# Antibody substitutions at an acidic, partly aromatic site on a PepSY-like domain

A surface that mixes carboxylates, basic side chains and exposed phenylalanines poses a chemical problem: a binder must cover the rings without leaving nearby charges stripped of water and unpaired. The target here is a putative beta-lactamase-inhibitor-like PepSY-like domain-containing protein from Bacteroidota, and the binder is an antibody Fv. All structures are modelled, and every ranking is a prediction drawn from them, not a measurement.

Target sequence: MKKLATMLFLFVGMTINAQESVVTQNELPQEAQSFIKKHFSQYTLDYIILDKEYFSSDDYTVRFSEGLKIEFNEKGEWTEIDGNYTEIPTEFISKNITSYVKAKFANTRIVKIEKGFFGTQEVKLSNGLELEFDSKGNFKRVDD

Starting Fv: VH: EVQLVESGGGLVQPGKSLKLSCEASGFSFSSFHMHWVRQAPGRGLESVAYIKKDGSIIKYADAVKGRFTVSRDNAKNLLFLQMNILKSEDTAMYYCARGKWPIDYWGQGTMVTVSS VL: DIQMTQSPSSLPASLGDRVTINCQASQDINDVVNWYQQKPGKAPKLLIYYADDLFDGVPSRFSGSGSGRDSSFTISSLESEDIGSYYCQQTKKRLGTFGPGTKLEIK

Co-folded model of the target and the binder:
Amino acid sequence: MKKLATMLFLFVGMTINAQESVVTQNELPQEAQSFIKKHFSQYTLDYIILDKEYFSSDDYTVRFSEGLKIEFNEKGEWTEIDGNYTEIPTEFISKNITSYVKAKFANTRIVKIEKGFFGTQEVKLSNGLELEFDSKGNFKRVDD
Amino acid sequence: EVQLVESGGGLVQPGKSLKLSCEASGFSFSSFHMHWVRQAPGRGLESVAYIKKDGSIIKYADAVKGRFTVSRDNAKNLLFLQMNILKSEDTAMYYCARGKWPIDYWGQGTMVTVSS
Amino acid sequence: DIQMTQSPSSLPASLGDRVTINCQASQDINDVVNWYQQKPGKAPKLLIYYADDLFDGVPSRFSGSGSGRDSSFTISSLESEDIGSYYCQQTKKRLGTFGPGTKLEIK
């Protein structure tokens, strides 16, 4: 009785997420593969989820054993990099952003970056603050 | 197609409660901060509540603090506004709105009328 | 809360006119001000964000500027479809506050 109820719950959960599938690294867009090789070669790939959207573009979620996550759009451009509260590589981040953080928020590290609509960029710091930058890397606000 | 559909409005007596719902579709709901904005008949826009995309930060207008509660269910693409101890001043069209930065899409609204 | 004021409250204008609406915040909001158009019976629509950035699909006759406490919104040549109410909003804070609105009417 309890095992049947558990199996039913798992089956319902699987059908709800039928648009998601596990894919291999070679199934990522070439731009995403190159980005990972260039900037994340020190990380151990765990798995990749492809999320197919019926009425919008697909996306990919790459997870690493260290707890880091990268999301890419269907063209292979990153849209989110989440270090799970650990510092992420910053060489691909605009120098306007990294210089601003060093100047205004000394003793912090960038632990997450996310691209928004209109080309905005949201940066999460190790102290929990979230900062908003425009598409040119100009600081706009602290998200309190 | 992006859609935000509000529901739960109606006529209610002062001191009573209503719960508004907003169902989102056509976009990744969990990627957006959400807002409730109201507009009294013939009046301007007034922010009511903000809730961060992960639900971890919530802000309220002073006029509704302690009476209204915003919440979201990202698994079901639902935004809620629980309105308690309603006053005649709460009479308004209530809009569900999404925004990462500026609000870039608004629902059609649900009318709440508080009258004895 | 950051209070927003807006002038004028009502603006009658002729087709082809250049019209300007002003907005002032109770404290410094940098350029984090947005402008919305609301046509009668409709939900608002975003026109301009971050003081001077045009939202996709918005005609180039709309423009804005702002820094500090002051911002403005301009229609370079008024068209009949521009009738409606216009609202500024600061989003320096998570809970953005709106100006009281400007009702634009064609004379």
């Amino acid at each position: 009785m309890k095992k049947l109820a558990t199996m039913l719950f798992l089956f319902v959960g699987m059908t709800i997420n039928a648009q998601e599938s596990v894919v291999t690294q070679n199934e990522l867009p070439q731009e995403a593969q190159s980005f990972i090789k260039k900037h994340f070669s020190q990380y151990t790939l765990d798995y990749i989820i492809l999320d197919k959207e019926y009425f919008s573009s697909d996306d990919y979620t790459v997870r690493f054993s260290e707890g880091l996550k990268i999301e890419f759009n269907e063209k292979g451009e990153w849209t989110e990099i989440d270090g799970n509260y650990t510092e992420i590589p910053t060489e691909f981040i605009s120098k306007n952003i990294t210089s601003y953080v060093k100047a205004k928020f000394a003793n912090t590290r960038i632990v997450k970056i996310e691209k928004g609509f209109f080309g905005t960029q949201e940066v999460k710091l190790s102290n929990g603050l979230e900062l908003e930058f425009d598409s040119k890397g100009n600081f706009k606000r602290v998200d309190d | 197609e992006v859609q935000l559909v509000e529901s739960g409005g109606g006529l209610v007596q002062p001191g009573k409660s209503l719960k508004l719902s907003c169902e989102a579709s056509g976009f990744s709901f969990s990627s957006f901060h959400m807002h409730w904005v109201r507009q009294a008949p013939g009046r301007g826009l007034e922010s009511v509540a903000y809730i961060k995309k992960d639900g971890s930060i919530i802000k309220y207008a002073d006029a509704v603090k302690g009476r209204f509660t915003v919440s979201r269910d990202n698994a079901k693409n639902l935004l809620f506004l629980q309105m308690n101890i309603l006053k005649s001043e709460d009479t308004a069209m209530y809009y569900c709105a999404r925004g990462k930065w500026p609000i870039d899409y608004w629902g059609q609204g649900t009318m709440v009328t508080v009258s004895s | 809360d950051i209070q927003m004021t807006q002038s004028p409250s009502s603006l009658p204008a002729s087709l082809g006119d250049r019209v300007t609406i002003n907005c002032q915040a109770s404290q410094d909001i940098n350029d984090v001000v947005n402008w919305y158009q609301q046509k009668p019976g409709k939900a608002p629509k975003l026109l301009i964000y971050y003081a001077d950035d045009l939202f996709d699909g918005v005609p180039s006759r709309f423009s804005g500027s702002g820094s500090g406490r002051d911002s403005s919104f301009t229609i370079s040549s008024l068209e009949s479809e521009d009738i409606g109410s216009y609202y500024c909003q600061q989003t320096k804070k998570r809970l953005g506050t709106f100006g009281p609105g400007t009702k634009l009417e064609i004379k």

HC and LC mark the binder's heavy and light chains, each numbered sequentially rather than by an antibody scheme. Every mutant is compared with the template, the best design so far, and its substitutions carry forward only if it ranks higher.

## CDR-L3, CDR-H1 and neighbouring positions

LC K92→I, in CDR-L3, ranks higher and becomes the template. The backbone hydrogen bond to target R141 persists, while HC K59 and LC K93 gain packing against target D144 and LC N30 bonds to the backbone of target F139. Removing a positive charge near target K140 and R141 may let the loops settle closer.

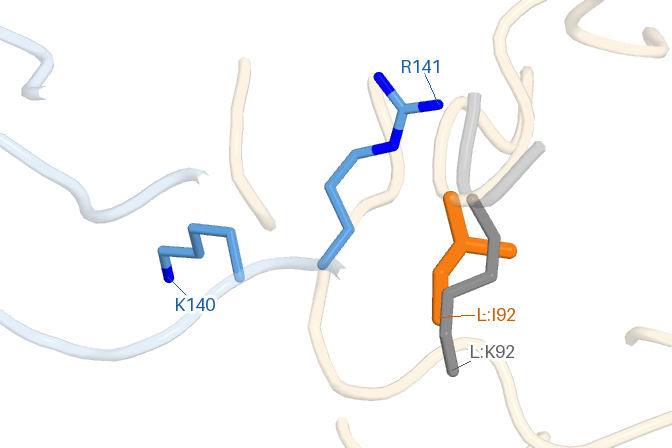
LC K92→I beside target K140 and R141, with the old side chain gray, the new one orange and target residues blue. These views use one predicted model apiece and draw its polar contacts as dashes; only those that persist from model to model count as bonds in the text.

HC F32→M, in CDR-H1, ranks about level with the template. Methionine lies against target F117 as phenylalanine does, suggesting that a ring is not required here, although HC W101 loses its packing with target D143.

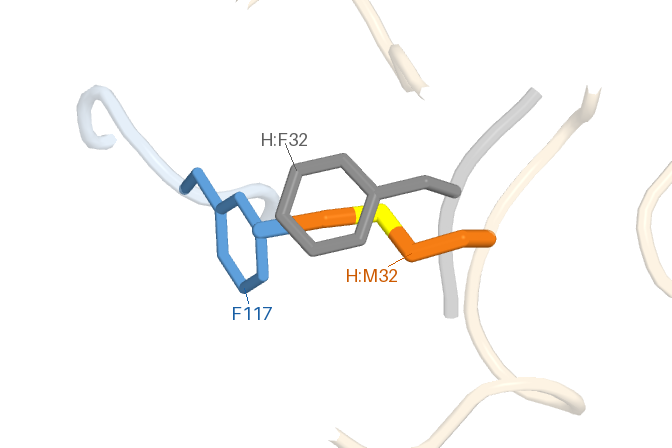
HC F32→M beside target F117.

HC K59→L + LC D31→I + LC V32→I ranks far lower, and no reliable pose emerges. In the template, HC K59 of CDR-H2 bonds to the backbone of target D144, and both CDR-L1 residues touch target K140, LC D31 through a salt bridge. Losing these polar partners is a plausible cause, but the effects are not separated.

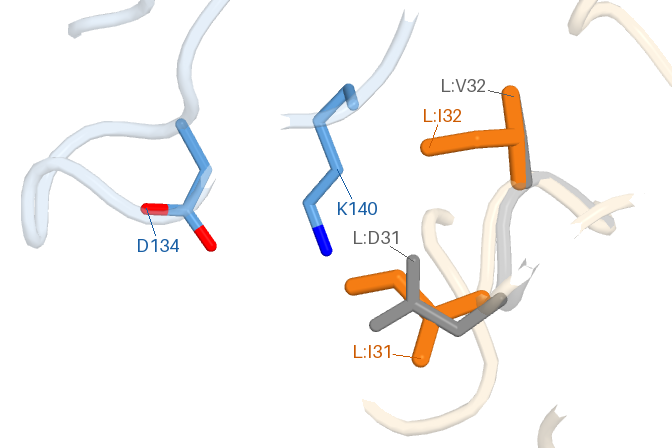
LC D31→I + LC V32→I laid onto the template's pose, with target D134 and K140.

With LC T91→H, in CDR-L3, the design ranks far lower. Threonine makes a backbone hydrogen bond to target R141, whereas the mutant cannot be placed with confidence. The imidazole may be too bulky for this part of the loop.

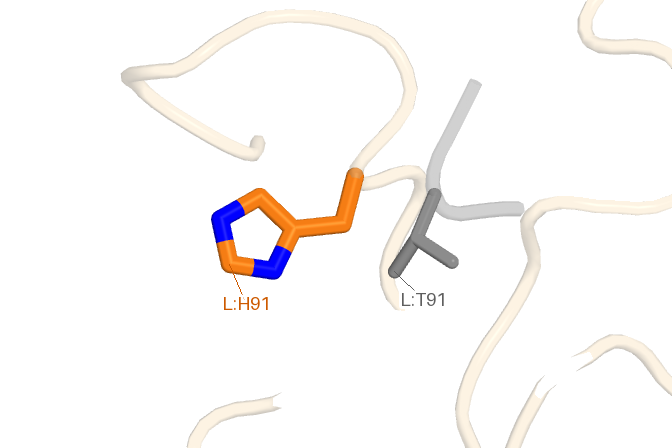
Close-up of LC T91→H.

HC S28→A + LC Y49→Q + LC T91→E also ranks far lower, with an uncertain pose. HC S28, in CDR-H1, has no steady contact to lose, but framework residue LC Y49 covers target F118. Removing that ring, or putting a carboxylate at LC 91, could account for the drop.

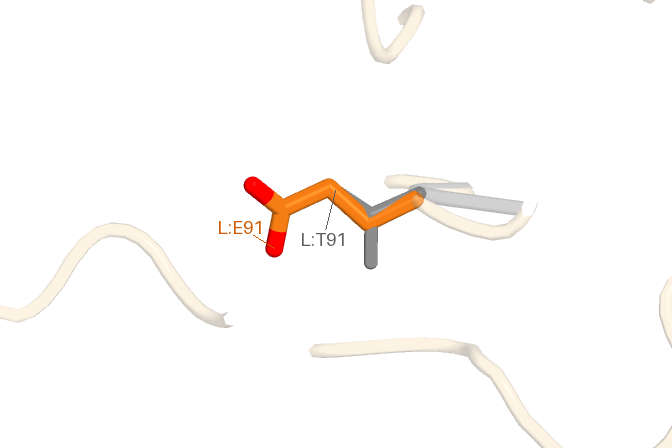
LC T91→E laid onto the template's pose.

LC T91→S ranks lower. The backbone bond to target R141 survives, but LC N30 loses its bond to target F139. Since serine lacks only a methyl group, threonine's branch probably helps hold the light-chain loops in shape.

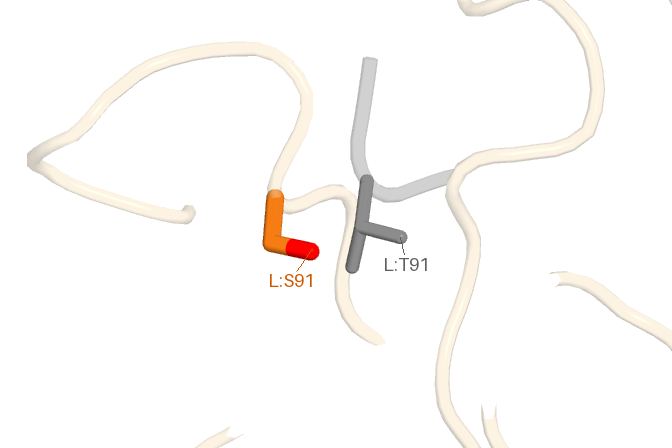
Close-up of LC T91→S.

## The rim of the phenylalanine patch

HC D104→N + LC V32→L + LC F55→I ranks below the template. HC 104 in CDR-H3 and LC 55 in CDR-L2 still touch target F117 and F118, respectively, but LC 32 moves from target K140 to R141. Hydrogen bonds from HC W101 to target E132 and from LC N30 to target F139 disappear, along with HC K59's packing, suggesting a disturbed fit across the site.

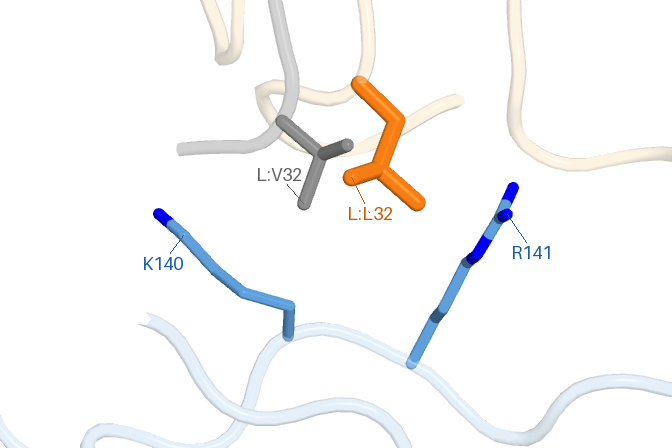
LC V32→L beside target K140 and R141.

HC F32→M + HC K100→T + LC F55→Y ranks far higher and is the new template. In CDR-H3, HC 100 gives up a salt bridge with target E122 and only grazes target F117. HC M32 and LC Y55 maintain the contacts with target F117 and F118, and HC D104 now also reaches F118. Because HC F32→M is neutral alone, the gain probably involves the other substitutions. A shorter residue at HC 100 may ease crowding, while tyrosine keeps a ring at LC 55 and adds a polar edge.

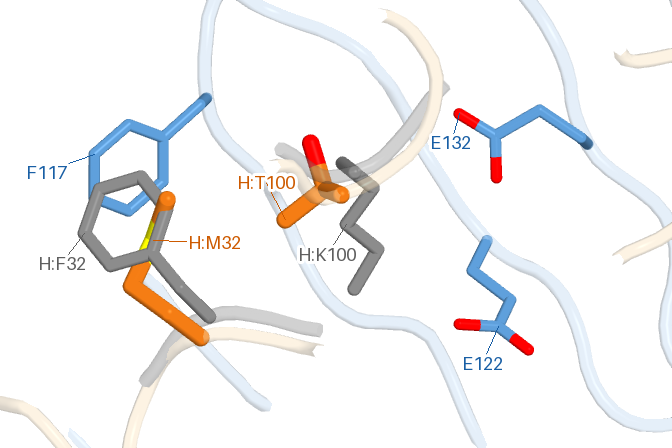
HC K100→T + HC F32→M with target F117, E122 and E132.

## The charged flanks

HC S28→T leaves the ranking essentially unchanged. Threonine forms a hydrogen bond with target S56 where serine has no lasting contact. Such a peripheral bond may simply replace one to water.

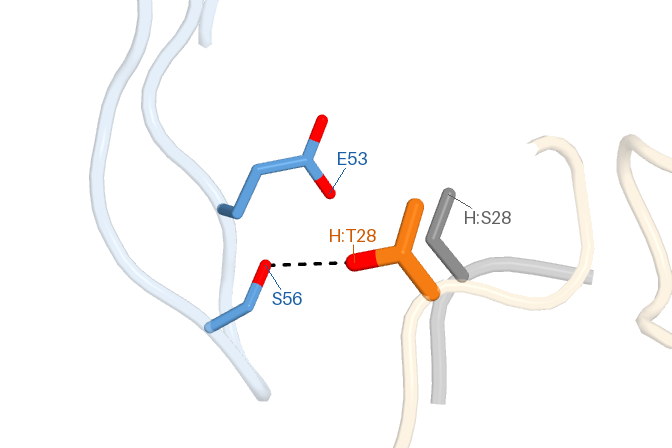
HC S28→T near target E53 and S56.

LC D31→Y + LC Y50→W + LC R94→D ranks far lower. LC 31 trades its salt bridge with target K140 for a hydrogen bond, and tryptophan at LC 50, in CDR-L2, retains the tyrosine's packing partners. In CDR-L3, LC 94 loses salt bridges with target E130, D143 and D144 and puts a negative charge beside D144. The pose shifts, and HC W101 leaves target E132. Charge reversal is the likeliest explanation, though it is not tested alone.

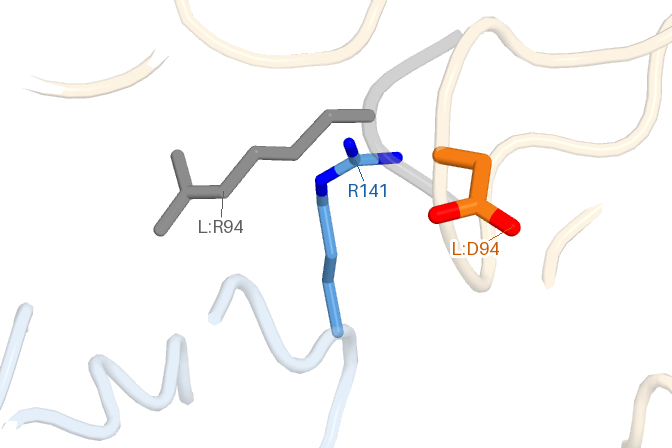
LC R94→D with target R141, the template laid onto the mutant's pose.

## The CDR-H3 tip and surrounding loops

HC S31→K + HC W101→P + HC P102→A ranks higher and takes over as the template. HC K31, in CDR-H1, gains a salt bridge with target D59. HC 101 leaves target E132, R141 and D143 to rest on F118 and T120, while HC A102 only brushes F118. LC L46 now meets target F118, LC Y50 bonds to target E132, and LC I92 packs against target R141, although LC T91 loses its bond there. Compact residues at the loop tip may let the light chain close in.

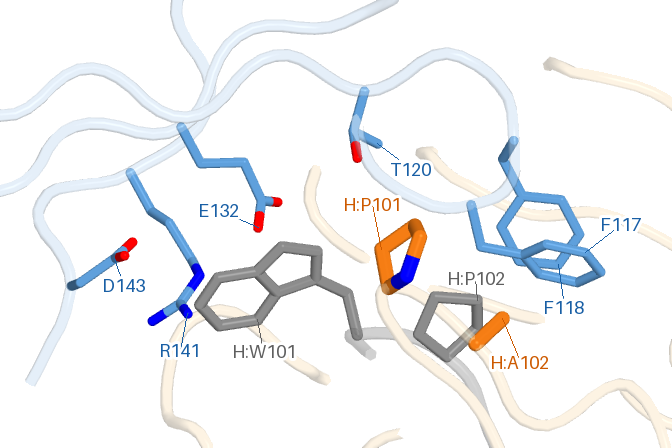
HC W101→P + HC P102→A with target F117, F118, T120, E132, R141 and D143.

A lower ranking follows HC G26→Y + HC P101→Q + HC D104→V. The CDR-H1 tyrosine adds packing on target F55, but HC 101 loses target T120, HC 104 loses target F117, and LC N30 no longer bonds to target F139. The added contact at the edge apparently fails to offset these losses.

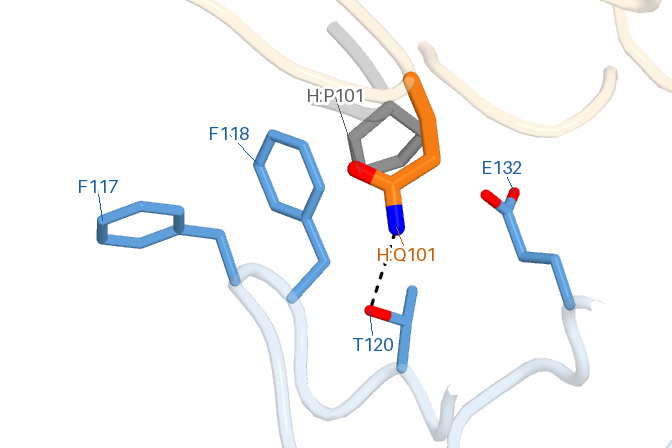
HC P101→Q with target F117, F118, T120 and E132.

HC S28→T + HC P101→T + HC A102→P likewise ranks lower. HC 28 remains marginal, and HC 101 exchanges its packing on target F118 and T120 for a hydrogen bond to target R141. HC P102 contacts target F118, but LC L46 withdraws from it and LC R94 loses its salt bridge with target D143. In this setting, proline seems more useful at HC 101 than at HC 102.

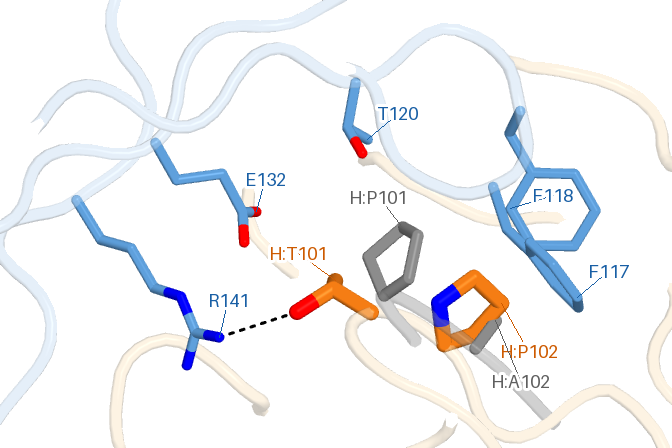
HC P101→T + HC A102→P with target F117, F118, T120, E132 and R141.

HC K31→D ranks on a par with the template, despite losing the salt bridge with target D59. That pair evidently contributes little, which points to the CDR-H3 substitutions as the source of the gain that came with HC S31→K.

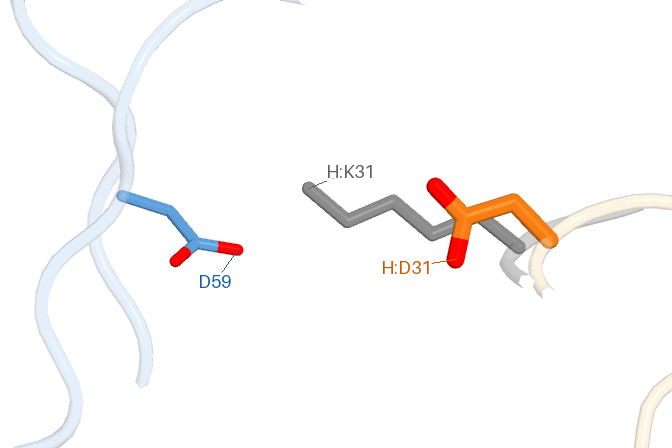
HC K31→D near target D59.

HC S28→R + HC P101→Y + LC N30→W ranks far lower and yields no dependable pose. Large side chains replace both the proline lying on target F118 and T120 and the CDR-L1 asparagine that bonds to the backbone of target F139 and K140. Crowding is plausible, but no single substitution can be blamed.

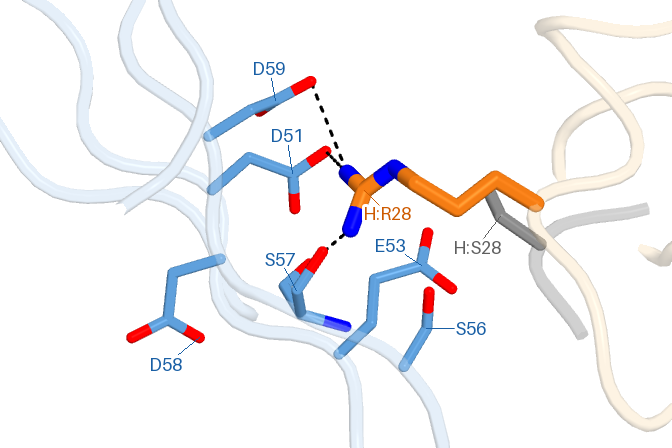
HC S28→R with target D51, E53, S56, S57, D58 and D59.

HC A102→Y + HC D104→Q + LC I92→M ranks far below the template. HC Y102 contacts target F118, but HC P101 moves off target F118 and T120 toward E132, and HC 104 loses most of its contact with the phenylalanines. LC M92 still touches target R141 but lacks the backbone bond. Bulk at HC 102 may displace the loop, and new salt bridges from HC K31 and HC K53 do not compensate.

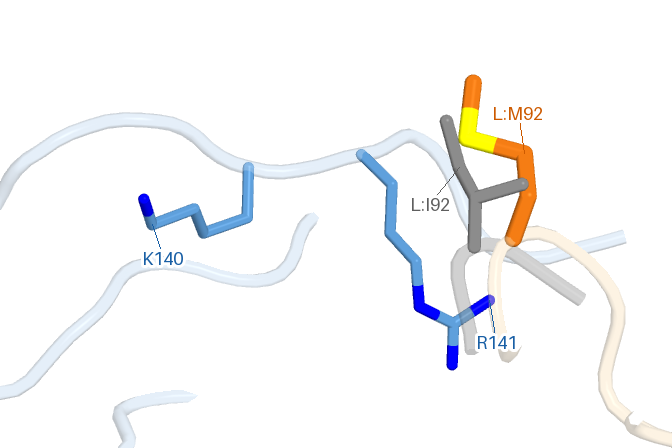
LC I92→M beside target K140 and R141.

## The whole interface

The best design carries HC S31→K + HC F32→M + HC K100→T + HC W101→P + HC P102→A + LC F55→Y + LC K92→I. It ranks far higher than the starting Fv, and its interface is predicted with confidence.

Final Fv: VH: EVQLVESGGGLVQPGKSLKLSCEASGFSFSKMHMHWVRQAPGRGLESVAYIKKDGSIIKYADAVKGRFTVSRDNAKNLLFLQMNILKSEDTAMYYCARGTPAIDYWGQGTMVTVSS VL: DIQMTQSPSSLPASLGDRVTINCQASQDINDVVNWYQQKPGKAPKLLIYYADDLYDGVPSRFSGSGSGRDSSFTISSLESEDIGSYYCQQTIKRLGTFGPGTKLEIK

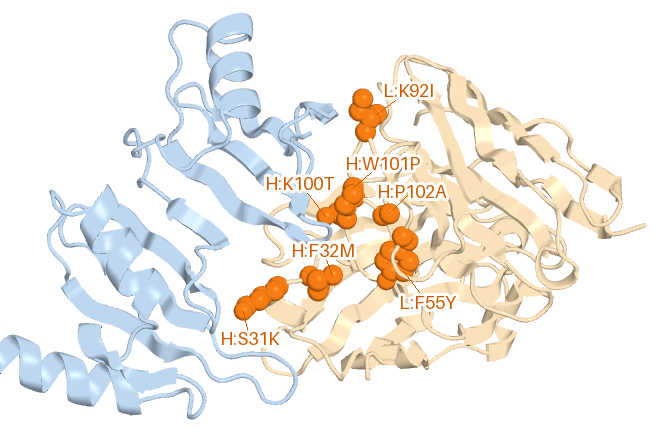
The final complex, with the target pale blue, the binder pale orange and side chains that differ from the start as orange spheres.

The predictions favor a binder that surrounds target F117 and F118 with a compact CDR-H3 (HC T100, P101 and A102, with D104 retained), methionine or phenylalanine at HC 32, and LC L46, Y49 and Y55. Along target F139 to R141, they favor a small hydrogen-bonding side chain at LC 30, an acid at LC 31, valine at LC 32, threonine at LC 91 and isoleucine at LC 92. The acidic cluster of target E130, D143 and D144 is matched by arginine at LC 94, supported by lysine at HC 59. Many of these preferences rest on combined substitutions, with LC 91 and LC 92 among the few positions tested alone.

The predictions disfavor replacing LC T91, reversing the charge at LC 94, making the charge-pairing residues beside target K140 and D144 hydrophobic, and adding bulk to the CDR-H3 tip. Extra polar contacts at HC 28 and HC 31 bring little predicted benefit.